# Tuning a minibinder against a bacterial nitrile hydratase domain protein

The target was a bacterial protein containing a nitrile hydratase alpha / thiocyanate hydrolase gamma domain, and the binder was a 76-residue minibinder.

Target sequence: MMDMDALRRSIADRLSAGLQTEVWPRAETSEEVNAIVNRLQLEAGDDLDKKLIIAGFTDHTIEAEGMPQPCETCMYYKVHARCCDLPELMLPVEPAWSCRLWRI

Starting binder: SRKRREIMRLTYDLLMELREILGEYSDDVRVHADFHKSGEVILEYSLPKNIPEEIRKKSLERIDEYFSLIRGVIEQ

Computed backbone of the complex, before any changes:
Amino acid sequence: MMDMDALRRSIADRLSAGLQTEVWPRAETSEEVNAIVNRLQLEAGDDLDKKLIIAGFTDHTIEAEGMPQPCETCMYYKVHARCCDLPELMLPVEPAWSCRLWRI
Amino acid sequence: SRKRREIMRLTYDLLMELREILGEYSDDVRVHADFHKSGEVILEYSLPKNIPEEIRKKSLERIDEYFSLIRGVIEQ
């Protein structure tokens, strides 16, 4: 049975252990976001590591274009659940994490 | 660009203030400044349904202020 807190800790462990994710380039336009989403659909599916790699997850906030891009300010972030609800991800996260699909 | 960054900052401020106003209803708020390769920017928001009228009114007043500020940025 999947426990969201356990999954969040598992993701944190993978990132802190050095899972190499595609942190750059950050998506800056709707078209760039859609291209990465398409890669998630075609290449990741339900594979957790591939989701993290293709979305470029980090266990810390990335700053780009003079703006911090943490999960907590992303349009997909659920504040009370501490999760990302982008359909291709649907993952528990921490507010200070980041991914390159960040959108506000 | 300077306008992009300013629009993103105003959108961030709106999100934080709406979350404050909405309290327990915050999970269902969406705000988004959608930048397109063409240079077009589409501004979108969605408020949760079935919220107290006073909270909805306060949220809409803040959203109106946001659009006024955005208009000022675009017209510079």
């Amino acid at each position: 049975m999947m426990d969201m807190d356990a999954l969040r800790r598992s993701i944190a462990d993978r990132l802190s252990a050095g899972l190499q994710t595609e942190v750059w380039p950050r998506a800056e336009t709707s078209e760039e976001v859609n291209a990465i989403v398409n890669r998630l659909q075609l290449e990741a599916g339900d594979d957790l590591d591939k989701k993290l790699i293709i979305a470029g997850f980090t266990d810390h906030t990335i700053e780009a274009e003079g703006m911090p891009q943490p999960c907590e300010t992303c349009m997909y972030y659920k504040v009370h659940a501490r999760c990302c609800d982008l359909p291709e991800l649907m993952l528990p996260v921490e507010p200070a994490w980041s991914c390159r699909l960040w959108r506000i | 660009s300077r306008k992009r960054r300013e629009i993103m900052r105003l959108t961030y401020d709106l999100l934080m203030e709406l979350r404050e106003i909405l309290g327990e209803y915050s999970d269902d708020v969406r705000v988004h400044a959608d930048f397109h390769k063409s240079g077009e920017v589409i501004l979108e928001y969605s408020l949760p349904k079935n919220i107290p009228e006073e909270i909805r009114k306060k949220s809409l007043e803040r959203i109106d202020e946001y659009f006024s500020l955005i208009r000022g940025v675009i017209e510079q």

The binder's first helix lay against target M67, T73 and I104, and the loop after it met target K78, V79 and H80. Its first strand then ran past the target's last residues, R103 and I104, toward target S30 and E31.

Every structure and binding effect here came from computation rather than measurement. In each round, a script made one or more mutations in the working design, meaning the best binder so far.

## Round 1: R19Y

Binder R19, in the first helix, hydrogen-bonded to the backbone of target E72 and rested against target V79. The R19Y change was predicted to hurt binding and was dropped. Tyrosine kept the V79 contact but lost the hydrogen bond, suggesting that arginine's long reach to the backbone mattered.

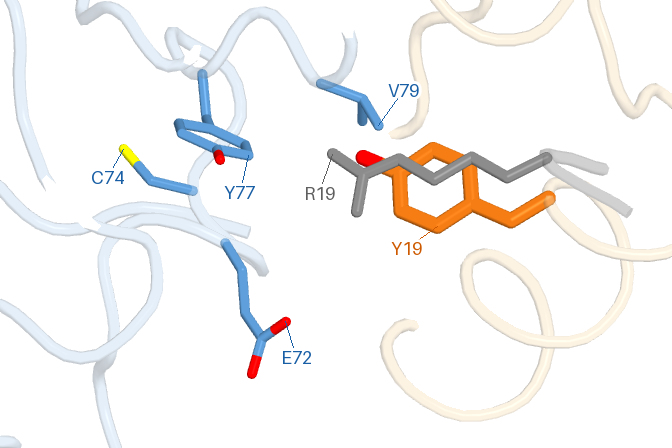
R19Y near target E72, C74, Y77 and V79, with the old side chain in gray, the new one in orange and target residues in blue. Each close-up shows one of several predicted models, with close polar atoms joined by dashes; a bond that most other predictions lack is treated as absent in the text.

## Round 2: R9G, R19D and D27F

In the binder's first helix, R9 grazed target M67, and R19 reached target E72 and V79. Binder loop residue D27 hydrogen-bonded with target K78, V79 and H80.

The predicted outcome was a large loss of affinity, and the set was discarded. The variant could not be placed reliably on the target. Removing the hydrogen bonds of R19 and D27 is a plausible cause, though glycine can also destabilize a helix.

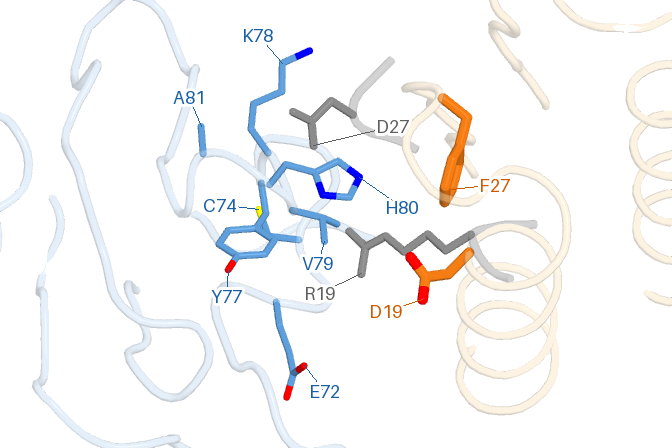
D27F and R19D, laid onto the earlier design's pose, near target E72, K78, V79 and H80.

## Round 3: L15K

Binder L15, in the first helix, leaned on target T73. The L15K form was predicted to grip the target more tightly and became the working design.

Lysine hydrogen-bonded to the T73 backbone and touched target I104, while binder Y12 lost its I104 contact. Lysine probably suited this spot because its carbon chain can pack much as leucine does while its amine reaches a backbone carbonyl.

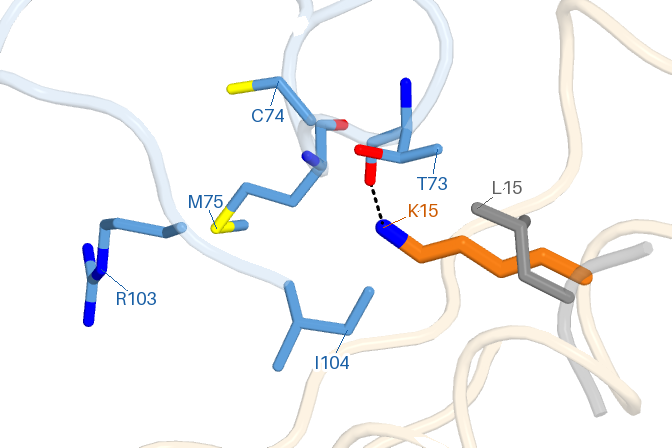
L15K beside target T73, M75 and I104.

## Round 4: M16Y

Binder M16, in the first helix, had no lasting contact with the target. The M16Y change was computed to be about neutral and was not kept.

Tyrosine settled against target E72 and T73, and the helix gained contacts with target M67 and P68. However, binder R4 let go of target E28, and binder S26 of target H80, so gains and losses may have cancelled.

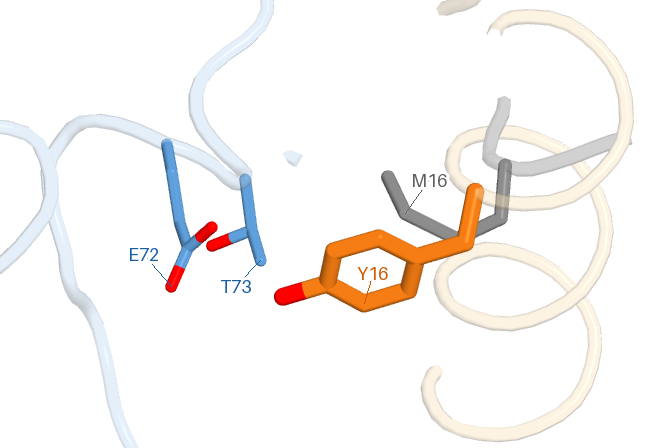
M16Y beside target E72 and T73.

## Round 5: G23R, S26N and K37L

All three positions lay in binder loops. The G23 backbone and S26 hydrogen-bonded to target H80, while K37 touched target E31 and bonded to it through its own backbone. The prediction was essentially no change in affinity, and the working design stood.

R23 and L37 preserved the backbone bonds, which may explain the tolerance, since such bonds need no particular side chain. N26 lost its bond to H80, and binder H32 and A33 lost theirs to target I104.

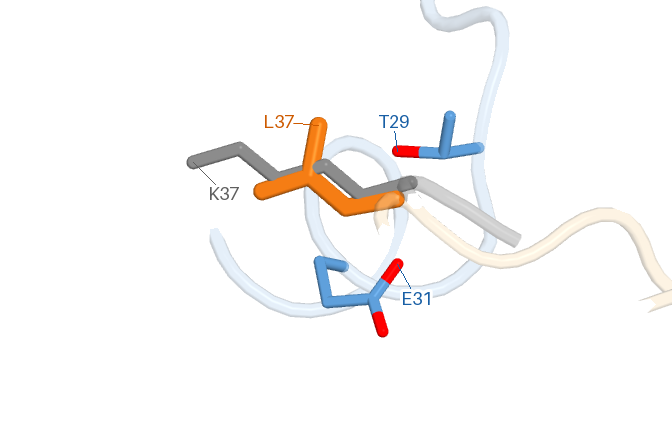
K37L beside target T29 and E31.

## Round 6: M8L, S26V and K49S

Binder M8, in the first helix, sat against target M67 and W102. In the binder's loops, S26 bonded to target H80 and K49 had no regular partner. This form was expected to hold the target about as tightly and was set aside.

L8 kept only M67, and V26 traded the H80 bond for packing against target V79. Hydrogen bonds to target T73 and I104 also disappeared, perhaps offset by new packing along the helix.

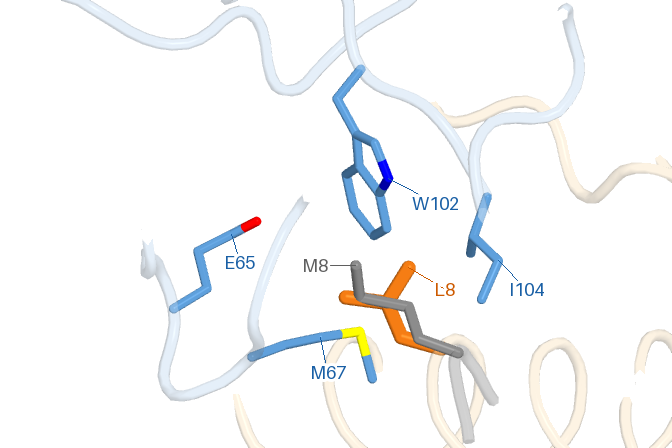
M8L among target E65, M67, W102 and I104.

## Round 7: I42E

Binder I42, in the second strand, made no consistent contact with the target. The I42E change hurt predicted binding and was rejected.

Glutamate made none either, but binder H32 lost its hold on target R103 and I104, even as the first helix gained I104 contacts. Replacing a strand-favoring hydrophobic residue with a charge may have disturbed the sheet that presents H32.

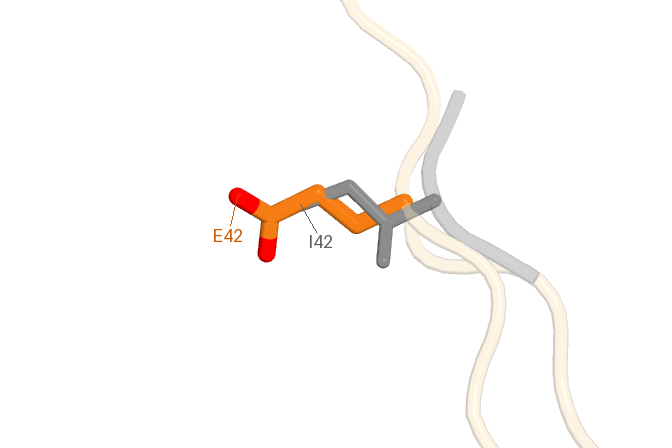
I42E, with no target residue close enough to draw.

## Round 8: K15L, H32F and F35Q

Binder K15 engaged target T73 and I104. In the binder's first strand, H32 touched target M75 and hydrogen-bonded to target R103 and I104, while F35 paired backbone to backbone with target S30.

The computed outcome was a large loss of affinity, so none was kept. No dependable binding arrangement emerged. K15L undid an earlier gain, H32F removed a polar ring and F35Q an aromatic one, and any of them could have contributed.

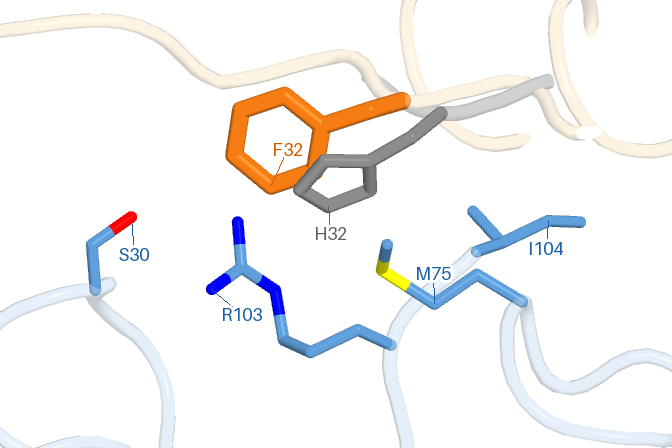
H32F near target S30, M75, R103 and I104.

## Round 9: D27Q, A33T and D34Y

Binder D27 hydrogen-bonded along the target loop from K78 to A81. In the binder's first strand, A33 paired with the backbone of target I104, and D34 formed a salt bridge with target R103. The triple mutant was predicted to grip about as tightly and was not adopted.

Q27 still bonded to the backbone of target H80 and A81, T33 lost the I104 pairing, and Y34 lay against target M75 and R103. Glutamine apparently covered part of aspartate's job, and tyrosine's packing may have made up for the salt bridge.

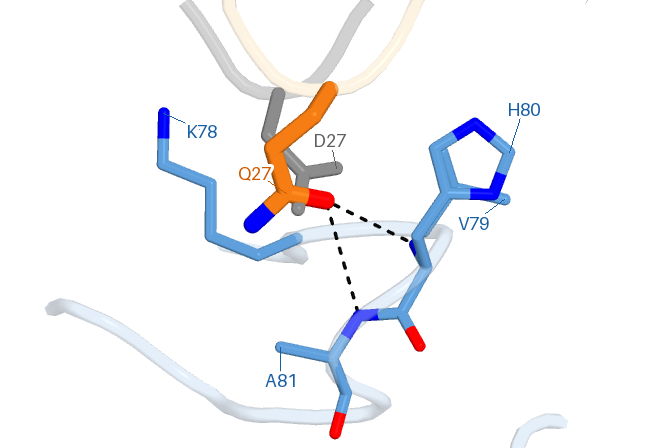
D27Q beside target K78, V79, H80 and A81.

## Round 10: Y12R

Binder Y12, in the first helix, rested on target T73. The Y12R change was predicted to help binding and joined K15 in the working design. Arginine rested on the same residue and added no new partner, so the contacts do not explain the gain.

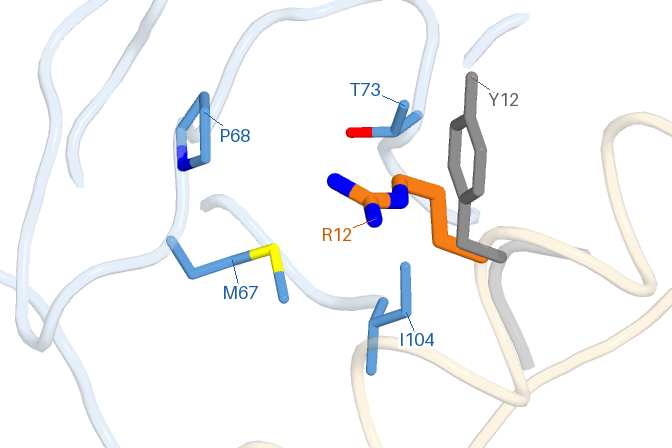
Y12R near target M67, P68, T73 and I104.

## Round 11: M8V, S26T and E65Y

Binder M8 now touched target M67, W102 and I104, and binder S26 bonded to target H80. The binder's own E65, in its second helix, had no stable target contact. The predicted outcome was a gain of affinity, and all three mutations were carried forward.

V8 kept M67 and I104, T26 leaned on target V79, and Y65 found no partner. Binder R4 and R5 gained contact with M67 and binder D27 bonded to target A81, although R4's salt bridge and binder A33's backbone pairing were lost. The smaller valine may have let the helix settle closer, but no single mutation can be credited.

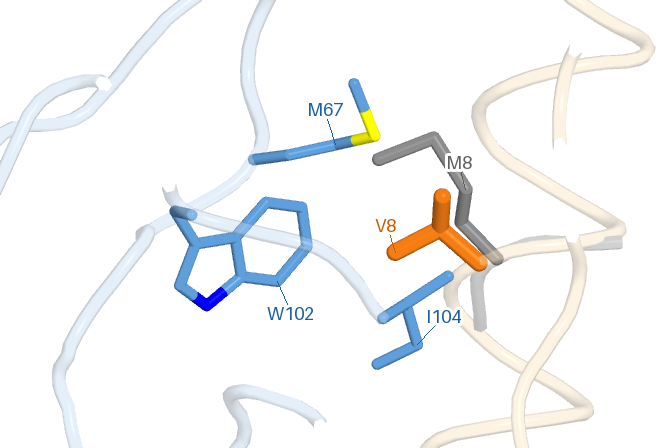
M8V beside target M67, W102 and I104.

## Round 12: R12W

Binder R12 lay against target T73. The R12W form was modelled as gripping about as tightly, so arginine stayed. Tryptophan spread across target P68, P70 and T73. That wider nonpolar contact may have replaced whatever arginine offered, without improving on it.

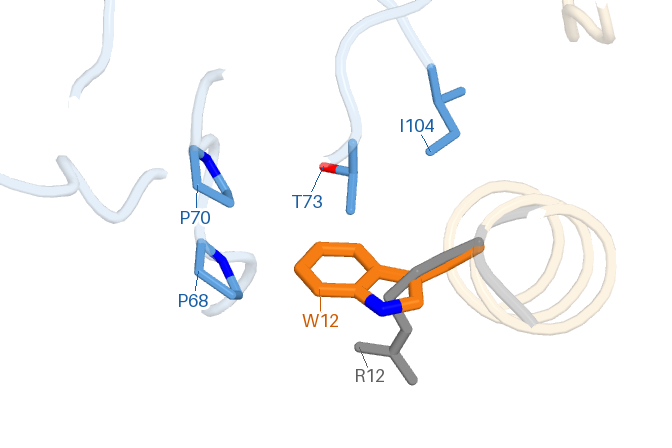
R12W near target P68, P70 and T73.

## Round 13: R30N

Binder R30, in the first strand, formed a salt bridge with target D85 but also sat near the positive charge of target K78. The R30N change was roughly neutral for predicted binding and was not kept. Asparagine only brushed target M75. Losing an attraction and a repulsion together probably left the balance unchanged.

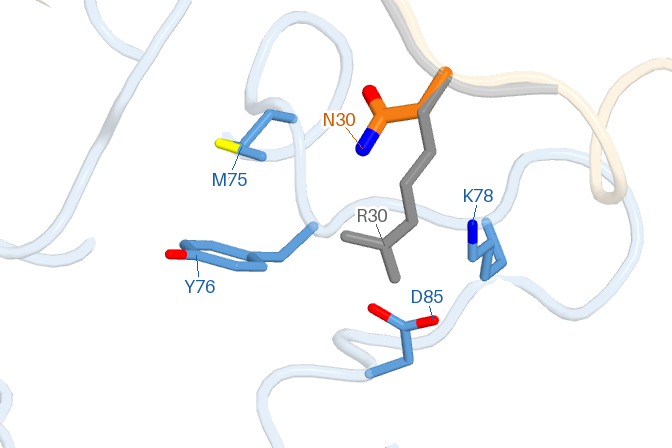
R30N near target M75, K78 and D85.

## Round 14: S1Y

S1, at the binder's N terminus, made only glancing contact with target E65. The prediction for S1Y was a loss of affinity, and serine stayed. Tyrosine made no persistent target contact, and so small a difference leaves the loss unexplained.

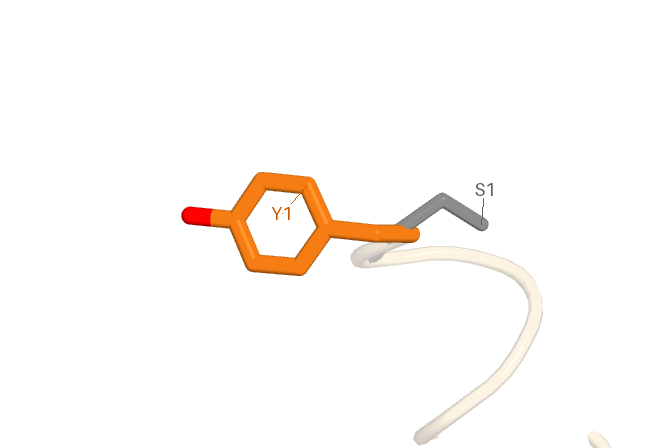
S1Y, with no target residue near enough to show.

## Round 15: D27T

Binder D27 nestled against target K78, V79 and H80 and hydrogen-bonded to the target backbone from V79 to A81. The D27T form was predicted to grip far less tightly and was dropped.

It had no trustworthy placement on the target. A carboxylate is well suited to accepting hydrogen bonds from a run of backbone NH groups. Glutamine's amide could partly imitate that, whereas short, branched threonine probably could not.

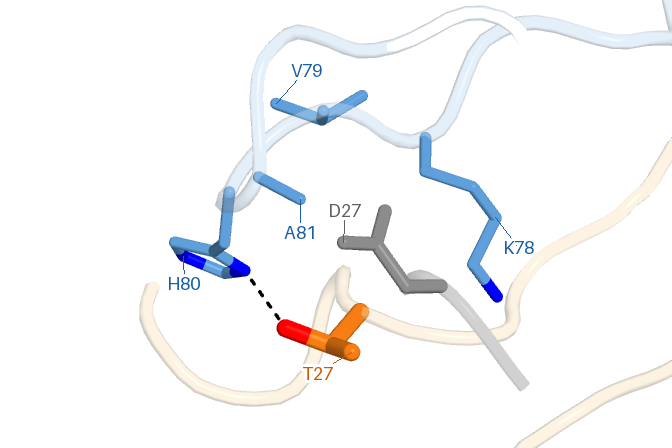
D27T beside target K78, V79, H80 and A81.

## Round 16: T11N, T26V and D34M

Binder T11, in the first helix, touched target I104. Binder T26 touched target V79, and binder D34 paired with the charge of target R103. The computed outcome was a loss of affinity, leaving the working design unchanged.

N11 and V26 kept their partners, but M34 lost the salt bridge, and binder K15 lost a hydrogen bond to the I104 backbone. These polar losses may have mattered, though round 9 had tolerated losing the bridge when tyrosine supplied packing instead.

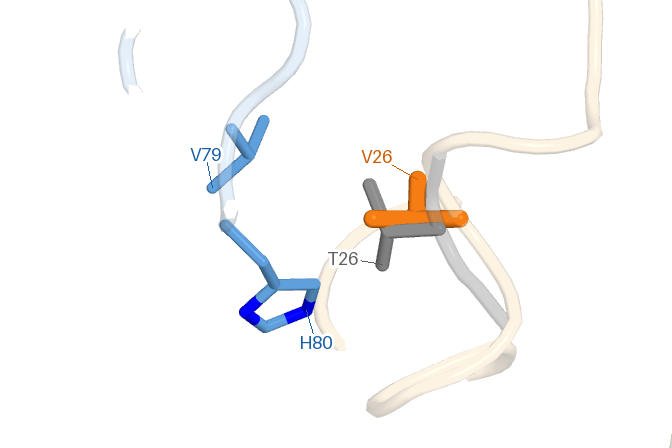
T26V beside target V79 and H80.

## Round 17: A33W

Binder A33, in the first strand, by now only skimmed target I104. The A33W change was predicted to hurt binding severely and was rejected.

Tryptophan pressed against I104, and binder D34 gained a hydrogen bond to target S30, so the contacts alone do not account for the loss. The bulky ring may have strained the fit around the target's chain end.

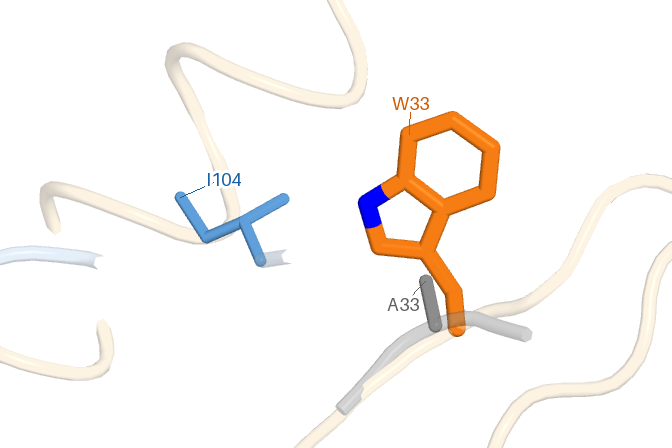
A33W beside target I104.

## What this target wants from a binder

The best design came from round 11 and carried M8V, Y12R, L15K, S26T and E65Y. It was predicted to bind far better than the start, with a confidently modelled interface.

Final binder: SRKRREIVRLTRDLKMELREILGEYTDDVRVHADFHKSGEVILEYSLPKNIPEEIRKKSLERIDYYFSLIRGVIEQ

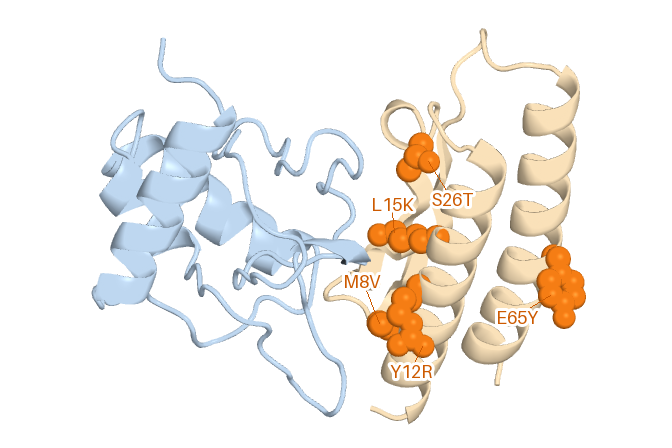
The final complex, with the target in pale blue, the binder in pale orange and side chains that differ from the start as orange spheres.

The predictions favor polar side chains that reach the target's backbone. On the binder, that means aspartate at 27 for the target's V79 to A81 loop, lysine at 15 for target T73 and I104, and arginine at 19 for target E72. Arginine also beat tyrosine at 12, where tryptophan did about as well as arginine.

Around these anchors, the favored design used compact side chains: binder V8 and T11 on the target's M67 and I104 patch, and binder T26 on target V79. Binder H32 met target M75, and D34 to K37 engaged target R103, S30 and E31. Binder positions 23, 30 and 37 tolerated the substitutions tried.

The predictions argue against threonine at 27, tyrosine at 1 or 19, a bulky ring at 33 and a negative charge at 42, even though that last position lies off the interface. Extra aromatic contact alone brought no predicted gain.